# A helical minibinder for a Romboutsia phage tail assembly protein

The target was a phage tail assembly protein from Romboutsia, or possibly one domain of that protein.

Target sequence: MNENKEVIEIEVIEHPNRLKLTKPIMIDGEEKKYIDYNTDNLTGGSIEKAIQSLQQRQMVVITPELDTPFHAHLFAIASGLDYTDIQRLSMKDYVAATGIIRDFFID

Starting binder, 73 residues: NLRIRMLEEVREQLSQGIEKTTRRLIEAIEEARKNPSKENERLVKHLANKLHLNITYHYHVSKALEEAIAAAQ

In silico complex, binder last:
Amino acid sequence: MNENKEVIEIEVIEHPNRLKLTKPIMIDGEEKKYIDYNTDNLTGGSIEKAIQSLQQRQMVVITPELDTPFHAHLFAIASGLDYTDIQRLSMKDYVAATGIIRDFFID
Amino acid sequence: NLRIRMLEEVREQLSQGIEKTTRRLIEAIEEARKNPSKENERLVKHLANKLHLNITYHYHVSKALEEAIAAAQ
């Protein structure tokens, strides 16, 4: 009797939330094909910082709490990246990234 | 007014999210008390943080809505 049938199937369900990029970007000299994020990194202070960052950048924003740039700031915080890194994403990837944050609040 | 309508819609979505997350948190707390484990504790903390964020966001949207209504008068 071989012990192969007793190989324990360990399913480590620790999928860091991962956004696969349709167009990789360079961050700090490395090509990133995906971005790992963790919404547990967000705090109430993150929301206030995102609002303050929009104000400091003097962006013309009709609904700062609803706008995609606000969600982009939160995604940057959740992924440990700079907001400007998120701004360099392709349109499709930017919409996906900001959508992750919107869905987090709704779901 | 478009801004007012947009803010009202998001506030409603956030309210629904708060209700859902509250139910999930209550269920997670009950499960963690019946069956203490690291996994159950992590879920409680995750849902509590999510609820806090939803309430904070809802507060800011509500303030923006009040300001938008006042500005339209």

The site combined helices and loops. On the target, Ile47, Ile51, Phe70, Phe104 and Phe105 offered helical, nonpolar surface, with the acidic Asp40 and Glu48 also within the site. The loop portions included Leu42, Thr43, the stretch from Ile62 to Leu66, and Asp107 at the end of the chain.

The starting binder met this site with two helices. Its first laid Arg3, Met6, Leu7 and Val10 along the target's Ile62 to Leu66 loop. Its second placed Leu53, Thr56, Tyr57 and His60 on largely nonpolar surface, while His46, Asn49 and Lys50 made hydrogen bonds.

All structures and outcomes were computed, with the effect of each substitution inferred from a model's assessment of the interface rather than measured. Each trial altered the binder and was compared with the baseline, the best design up to that point.

Trial 1. Changing Arg3 to Ile, Lys20 to His, Arg24 to Lys and Leu53 to Val gave a design that ranked worse and could not be placed reliably on the target. Binder Arg3 had hydrogen-bonded to the backbone of target Ile62, and Leu53 had rested against target Leu42, Thr43, Ile47 and Phe104. The other two positions had only grazed target Asp107. The shorter valine may have underfilled the nonpolar patch, but no substitution was tested alone.

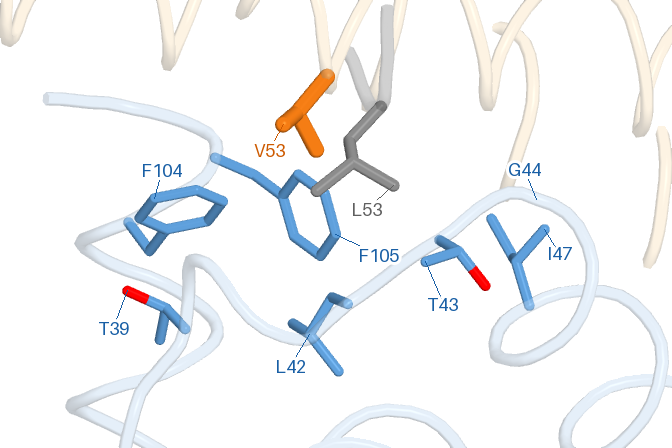
Leu53 to Val, with the old side chain in gray, the new one in orange and target residues, including Leu42, Ile47 and Phe104, in blue. These views use one predicted model apiece and draw its polar contacts as dashes; the text goes by what most predictions agree on, which may be fewer bonds.

Trial 2. The combination of Val10 to Asp, His46 to Gln, Leu53 to Tyr and Ala64 to Ile was predicted to bind more weakly, and its pose was uncertain. Binder Val10 had lain against target Leu66, His46 had bonded to target Asp40, and Ala64 had scarcely reached target Glu65. A charge beside Leu66 or a bulky ring in place of Leu53 could each have been costly.

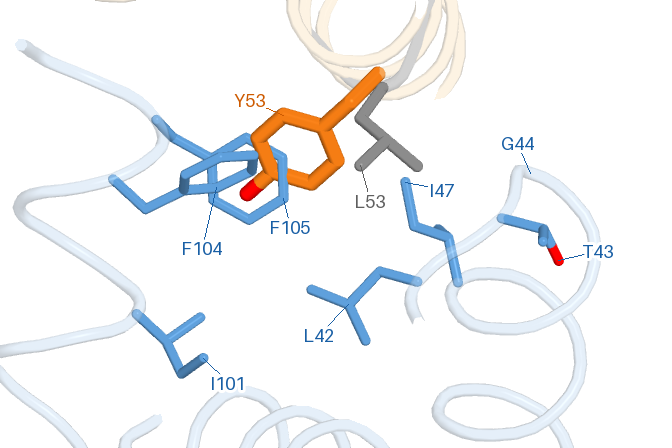
Leu53 to Tyr, overlaid on the earlier pose near target Leu42, Ile47 and Phe104.

Trial 3. With Asn54 to Gln alone, the design ranked far better and became the baseline. The asparagine, on the second helix, had hardly reached target Phe105. Glutamine, with the same amide on a chain one methylene longer, lay against Phe105 and hydrogen-bonded to its backbone, so added reach was the likely benefit. Binder Leu53 also gained contact with Phe105 and His60 bonded to target Glu48, while Arg3 loosened from target Thr63.

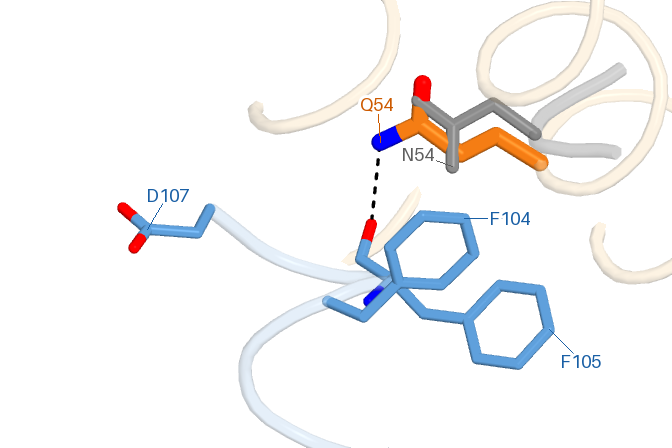
Asn54 to Gln beside target Phe104, Phe105 and Asp107.

Trial 4. Met6 to Phe, Gln13 to Ala, Leu14 to Pro and Tyr57 to Arg together made binding far less likely, by the model, and no dependable pose emerged. In the baseline, the first three had touched target Pro64, Ile106 and Phe105 respectively, and Tyr57 had met target Phe70 and Phe105. Proline could have disrupted the first helix, and arginine would have brought charge to an aromatic patch.

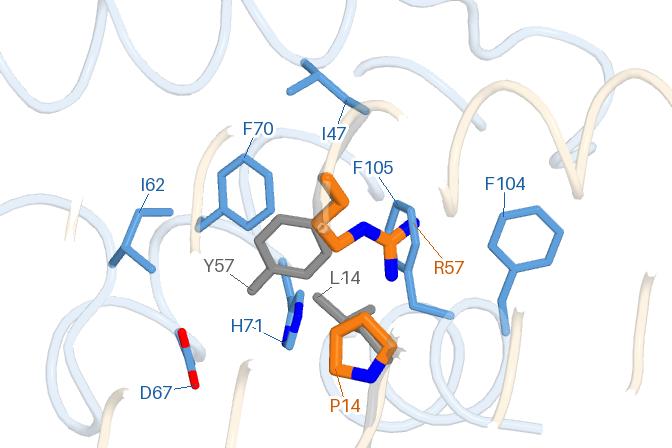
Tyr57 to Arg and Leu14 to Pro, overlaid on the earlier pose near target Phe70 and Phe105.

Trial 5. A variant carrying Met6 to Leu, Lys20 to Arg, Leu53 to Trp and Gln54 to Val ranked far worse, with no settled placement. The first two changes were conservative, at positions facing target Pro64 and Asp107. The others seemed more disruptive, since tryptophan is much bulkier than leucine and valine has no amide to bond with the backbone of target Phe105.

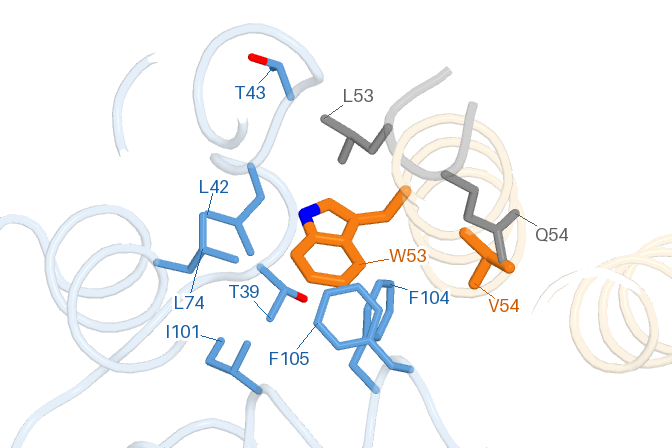
Leu53 to Trp and Gln54 to Val among target Leu42, Phe104 and Phe105.

Trial 6. After Gln13 to Tyr, Leu14 to Phe, Leu53 to Lys and Tyr57 to Phe, the binder was predicted to bind far more weakly and lacked a reliable pose. The new rings at positions 13 and 14 added bulk beside target Ile106 and Phe105, while position 57 lost only a hydroxyl. Burying lysine's charge where Leu53 had sat was a plausible, though unproven, cause.

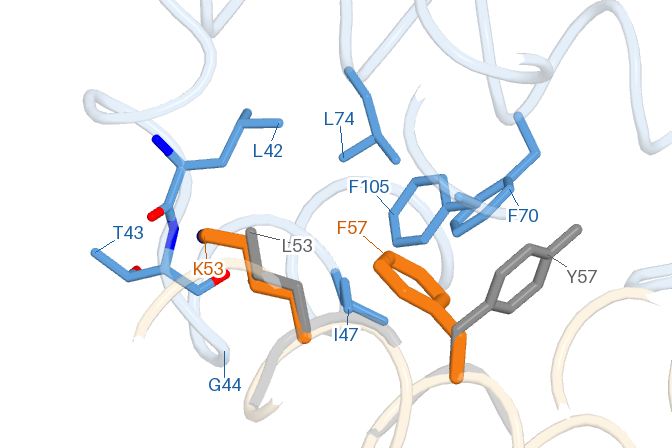
Tyr57 to Phe and Leu53 to Lys, overlaid on the earlier pose near target Ile47, Phe70 and Phe105.

Trial 7. His60 to Ser left the ranking about the same, and the baseline was kept. The histidine had hydrogen-bonded to target Glu48 and leaned on Ile51, whereas serine only brushed Ile47 and Ile51. The histidine's contacts therefore appeared to contribute little, perhaps because a polar bond at the edge of an interface competes with water.

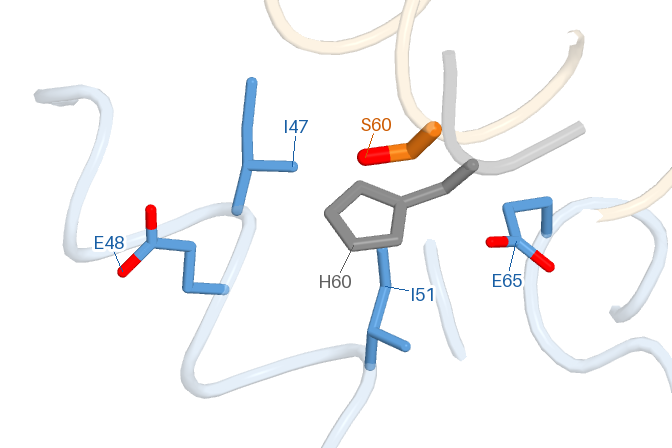
His60 to Ser near target Ile47, Glu48 and Ile51.

Trial 8. The single substitution Lys50 to Glu ranked far worse and left the pose unresolved. Binder Lys50 had lain along target Phe104 and hydrogen-bonded to the backbones of Phe104 and Asp107. Glutamate cannot donate such bonds, and its negative charge was probably unwelcome near backbone carbonyls and the acidic end of the target chain.

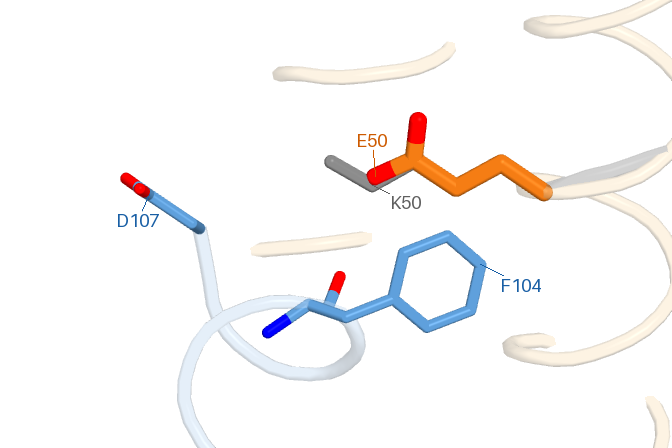
Lys50 to Glu, overlaid on the earlier pose beside target Phe104 and Asp107.

Trial 9. Leu53 to Met was predicted to bind far more weakly. Methionine still touched target Leu42, Thr43, Ile47, Phe104 and Phe105, and the only loss elsewhere was binder Lys50's bond to the Phe104 backbone. The contacts did not readily explain so large a drop. The flexible, unbranched chain may have filled the space less snugly than leucine.

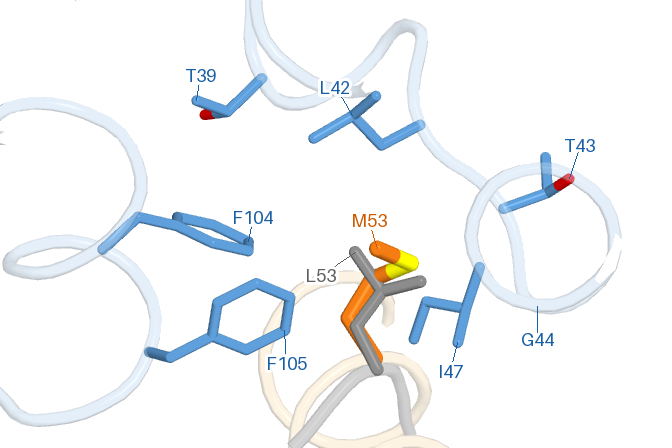
Leu53 to Met against target Leu42, Thr43, Ile47, Phe104 and Phe105.

Trial 10. Combining Arg3 to Phe, Gln13 to Ile, His46 to Asn and Leu53 to Thr made the design far less likely to bind, by the model, with no trustworthy pose. Arg3 had been marginal in this baseline, but Gln13 had touched target Ile106 and His46 had bonded to target Asp40. Threonine, small and polar, was probably a poor match for the surface Leu53 had covered, although its share of the loss was unknown.

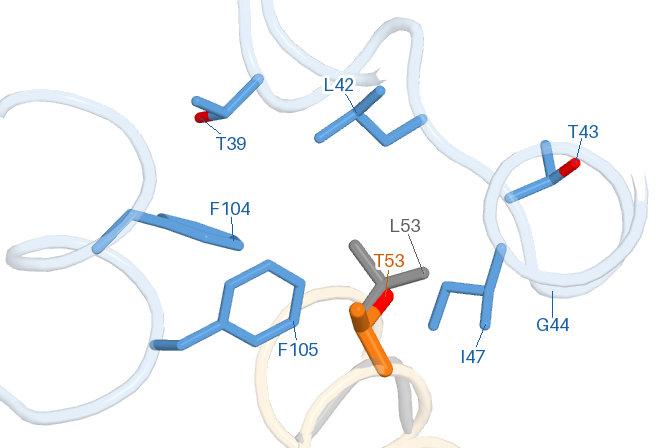
Leu53 to Thr, overlaid on the earlier pose near target Leu42, Ile47 and Phe105.

Trial 11. Leu7 to Arg, Leu14 to Phe, Thr21 to Ile and Tyr57 to His ranked far worse as a set, and the model could not position the binder with confidence. Leu7 had rested on target Ile62, Leu14 and Tyr57 had both met target Phe105, and Thr21 had just reached target Asp107. Added charge, bulk or polarity at the nonpolar contacts might have been responsible.

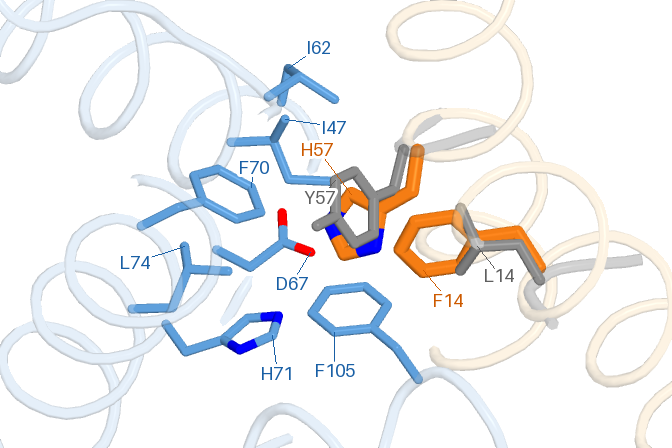
Tyr57 to His and Leu14 to Phe, overlaid on the earlier pose near target Ile62, Phe70 and Phe105.

Trial 12. On its own, Leu53 to Ile ranked far worse. Isoleucine retained target Leu42, Thr43, Phe104 and Phe105 but lost Ile47. New contacts from binder Arg3 to the target Ile62 backbone, Thr56 to target Gly44 and His60 to target Ile47 did not compensate. Since isoleucine differs from leucine only in where it branches, this result and the methionine one suggested that shape mattered here beyond hydrophobicity.

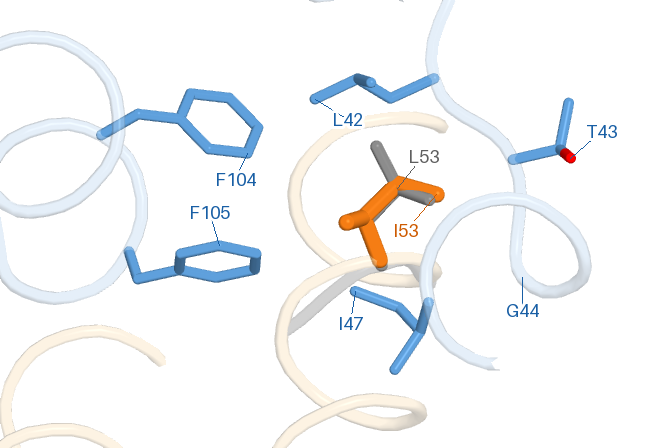
Leu53 to Ile near target Leu42, Ile47 and Phe105, with the old binder overlaid on the new pose.

Trial 13. With only Leu14 to Arg, predicted binding was far weaker and no firm pose was found. The leucine had reached from the first helix to target Phe105. A long, charged side chain probably suited that aromatic surface poorly, though it might also have disturbed the binder's own packing.

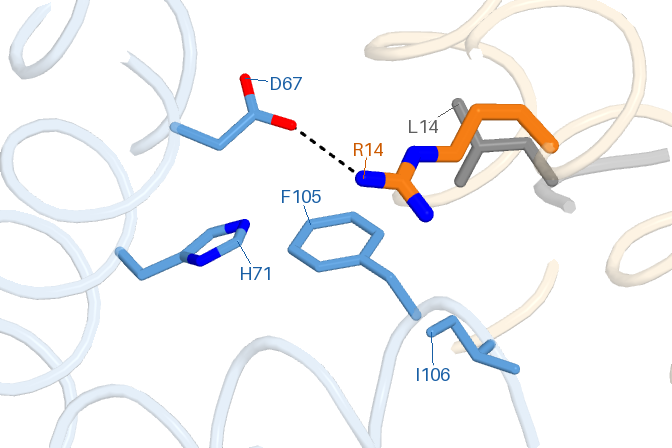
Leu14 to Arg near target Asp67, His71, Phe105 and Ile106.

Trial 14. The set Met6 to Gln, Val10 to Leu, Leu14 to Arg and Gln54 to Asp ranked far worse, again without a reliable placement. Met6 had touched target Pro64, and Val10 had skimmed target Asp67. Aspartate lacks the reach and the donor group of Gln54, but arginine at position 14 had already caused a large drop alone, so little could be concluded about the other substitutions.

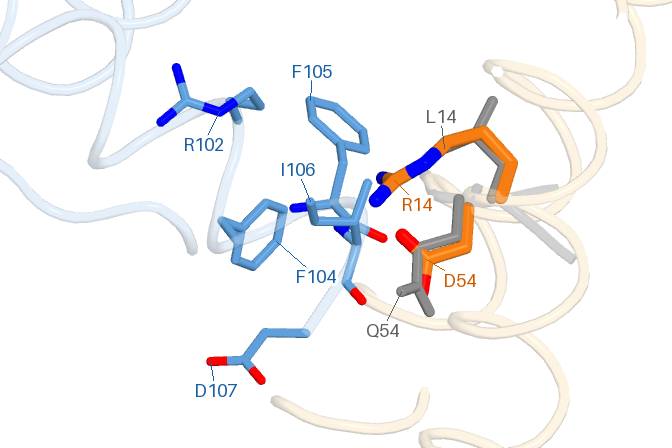
Gln54 to Asp and Leu14 to Arg, overlaid on the earlier pose near target Phe105, Ile106 and Asp107.

Trial 15. Arg3 to Ile made no appreciable difference to predicted binding and was not carried forward. The arginine had only glanced off target Val60 and Thr63, and isoleucine was similarly loose against Thr63 and Leu66. Binder Leu7 and Val10 gained contact with target Leu66, and Tyr57 with target Glu65, to no evident advantage. Position 3 thus seemed peripheral.

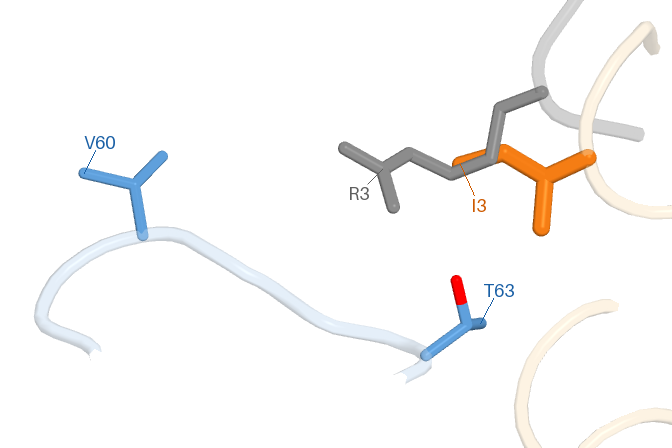
Arg3 to Ile beside target Val60 and Thr63.

Trial 16. Introducing His52 to Lys, Leu53 to Tyr, Tyr57 to Arg and Val61 to Ala left the design far less likely to bind, by the model, and its pose doubtful. His52 had grazed target Gly44, and Val61 had made no consistent target contact. Suspicion fell mainly on positions 53 and 57, where bulk and charge were added against the target's nonpolar center.

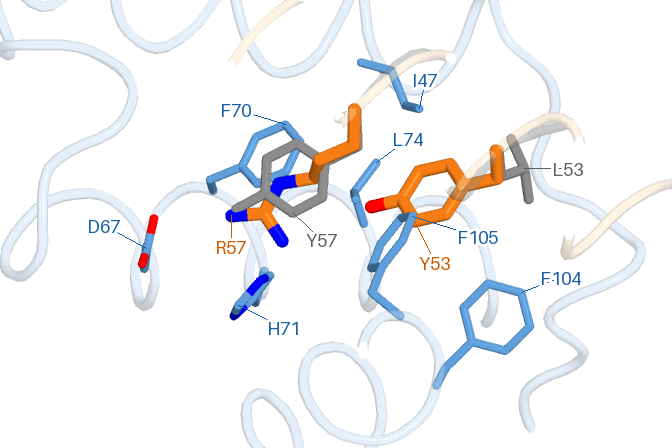
Leu53 to Tyr and Tyr57 to Arg, overlaid on the earlier pose near target Ile47, Phe70 and Phe105.

Trial 17. Val10 to Ala, Gly17 to Ala, Asn40 to Thr and Tyr57 to Leu were together predicted to bind more tightly, and all four entered the baseline. Binder Ala10 settled against target Leu66, and Ala17 against target Ile106, which glycine had scarcely reached. Leu57 kept the tyrosine's contacts with target Phe70 and Phe105 and added Ile47, while position 40 stayed clear of the target. Binder Arg3 regained its bond to the target Ile62 backbone, but Lys50 lost its bond to target Phe104 and His60 its bond to target Glu48. Closer nonpolar packing, or a helix steadied by replacing glycine, could have explained the gain, but no substitution was isolated.

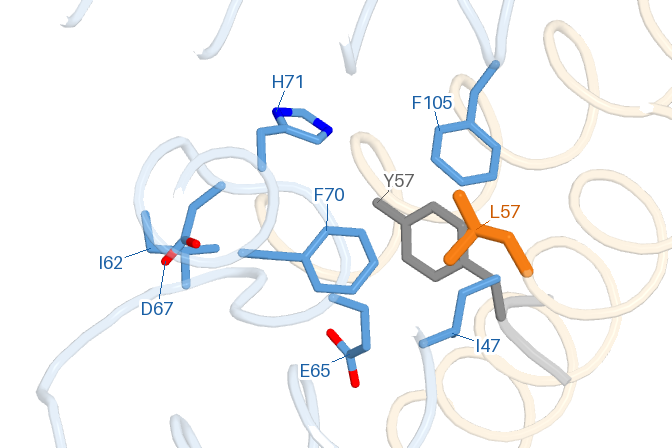
Tyr57 to Leu among target Ile47, Phe70 and Phe105.

Trial 18. Asn49 to Phe ranked far worse. The asparagine had hydrogen-bonded to the backbone of target Leu42, whereas the ring lay against target Thr39 and Asp40. Contact with these polar residues was apparently a poor exchange for a bond that helped locate the second helix.

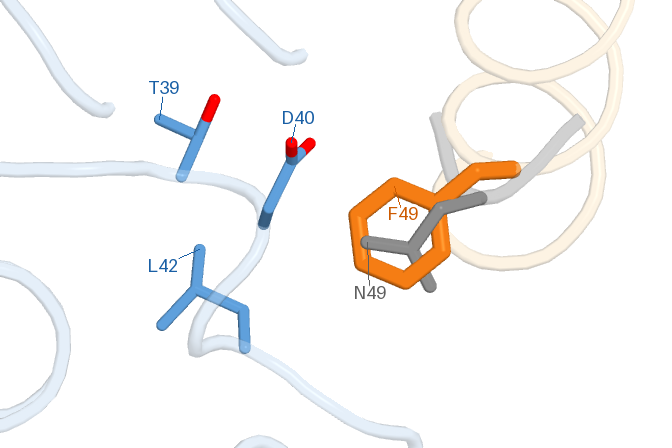
Asn49 to Phe beside target Thr39, Asp40 and Leu42.

Trial 19. For His52 to Ala, Gln54 to Leu, Thr56 to Val and Leu57 to Tyr, the model predicted far weaker binding and gave no dependable pose. His52 had been marginal, while Thr56 and Leu57 had both touched target Ile47. Tyrosine had been accommodated at position 57 in earlier baselines, so loss of the Gln54 amide that bonded to target Phe105 was a reasonable suspect, though not a demonstrated cause.

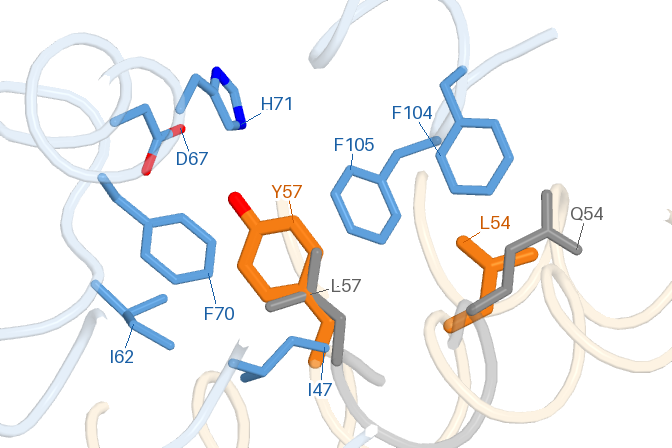
Leu57 to Tyr and Gln54 to Leu near target Ile47, Phe70 and Phe105.

The best design overall came from trial 17. It carried Val10 to Ala, Gly17 to Ala, Asn40 to Thr, Asn54 to Gln and Tyr57 to Leu, ranked far better than the starting binder, and had a confidently predicted interface.

Final binder: NLRIRMLEEAREQLSQAIEKTTRRLIEAIEEARKNPSKETERLVKHLANKLHLQITLHYHVSKALEEAIAAAQ

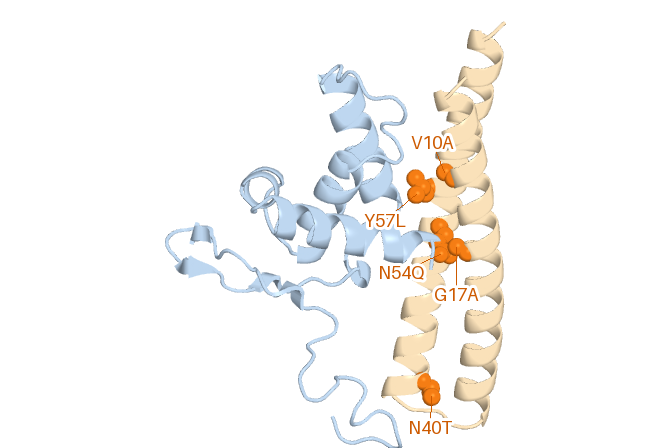
The whole final complex, with the target in pale blue, the binder in pale orange and the side chains that differ from the start as orange spheres.

For this target, the predictions favored a closely fitted nonpolar center on the binder's second helix. Position 53 called for leucine against target Leu42, Thr43, Ile47, Phe104 and Phe105, and even methionine or isoleucine fell far short. Leucine at position 57 extended that surface to target Phe70, although its advantage, like that of the alanines at positions 10 and 17, was seen only in combination.

Around this center, the predictions favored side chains able to hydrogen-bond to the target's backbone: binder Asn49 to Leu42, Lys50 to Asp107 and Gln54 to Phe105. Length appeared to count, as glutamine ranked far above asparagine at position 54. Binder positions 3 and 60 each accepted a very different side chain with little effect. The clearest things to avoid, by the model, were reshaping Leu53, an aromatic ring in place of Asn49, a negative charge in place of Lys50, and arginine in place of Leu14.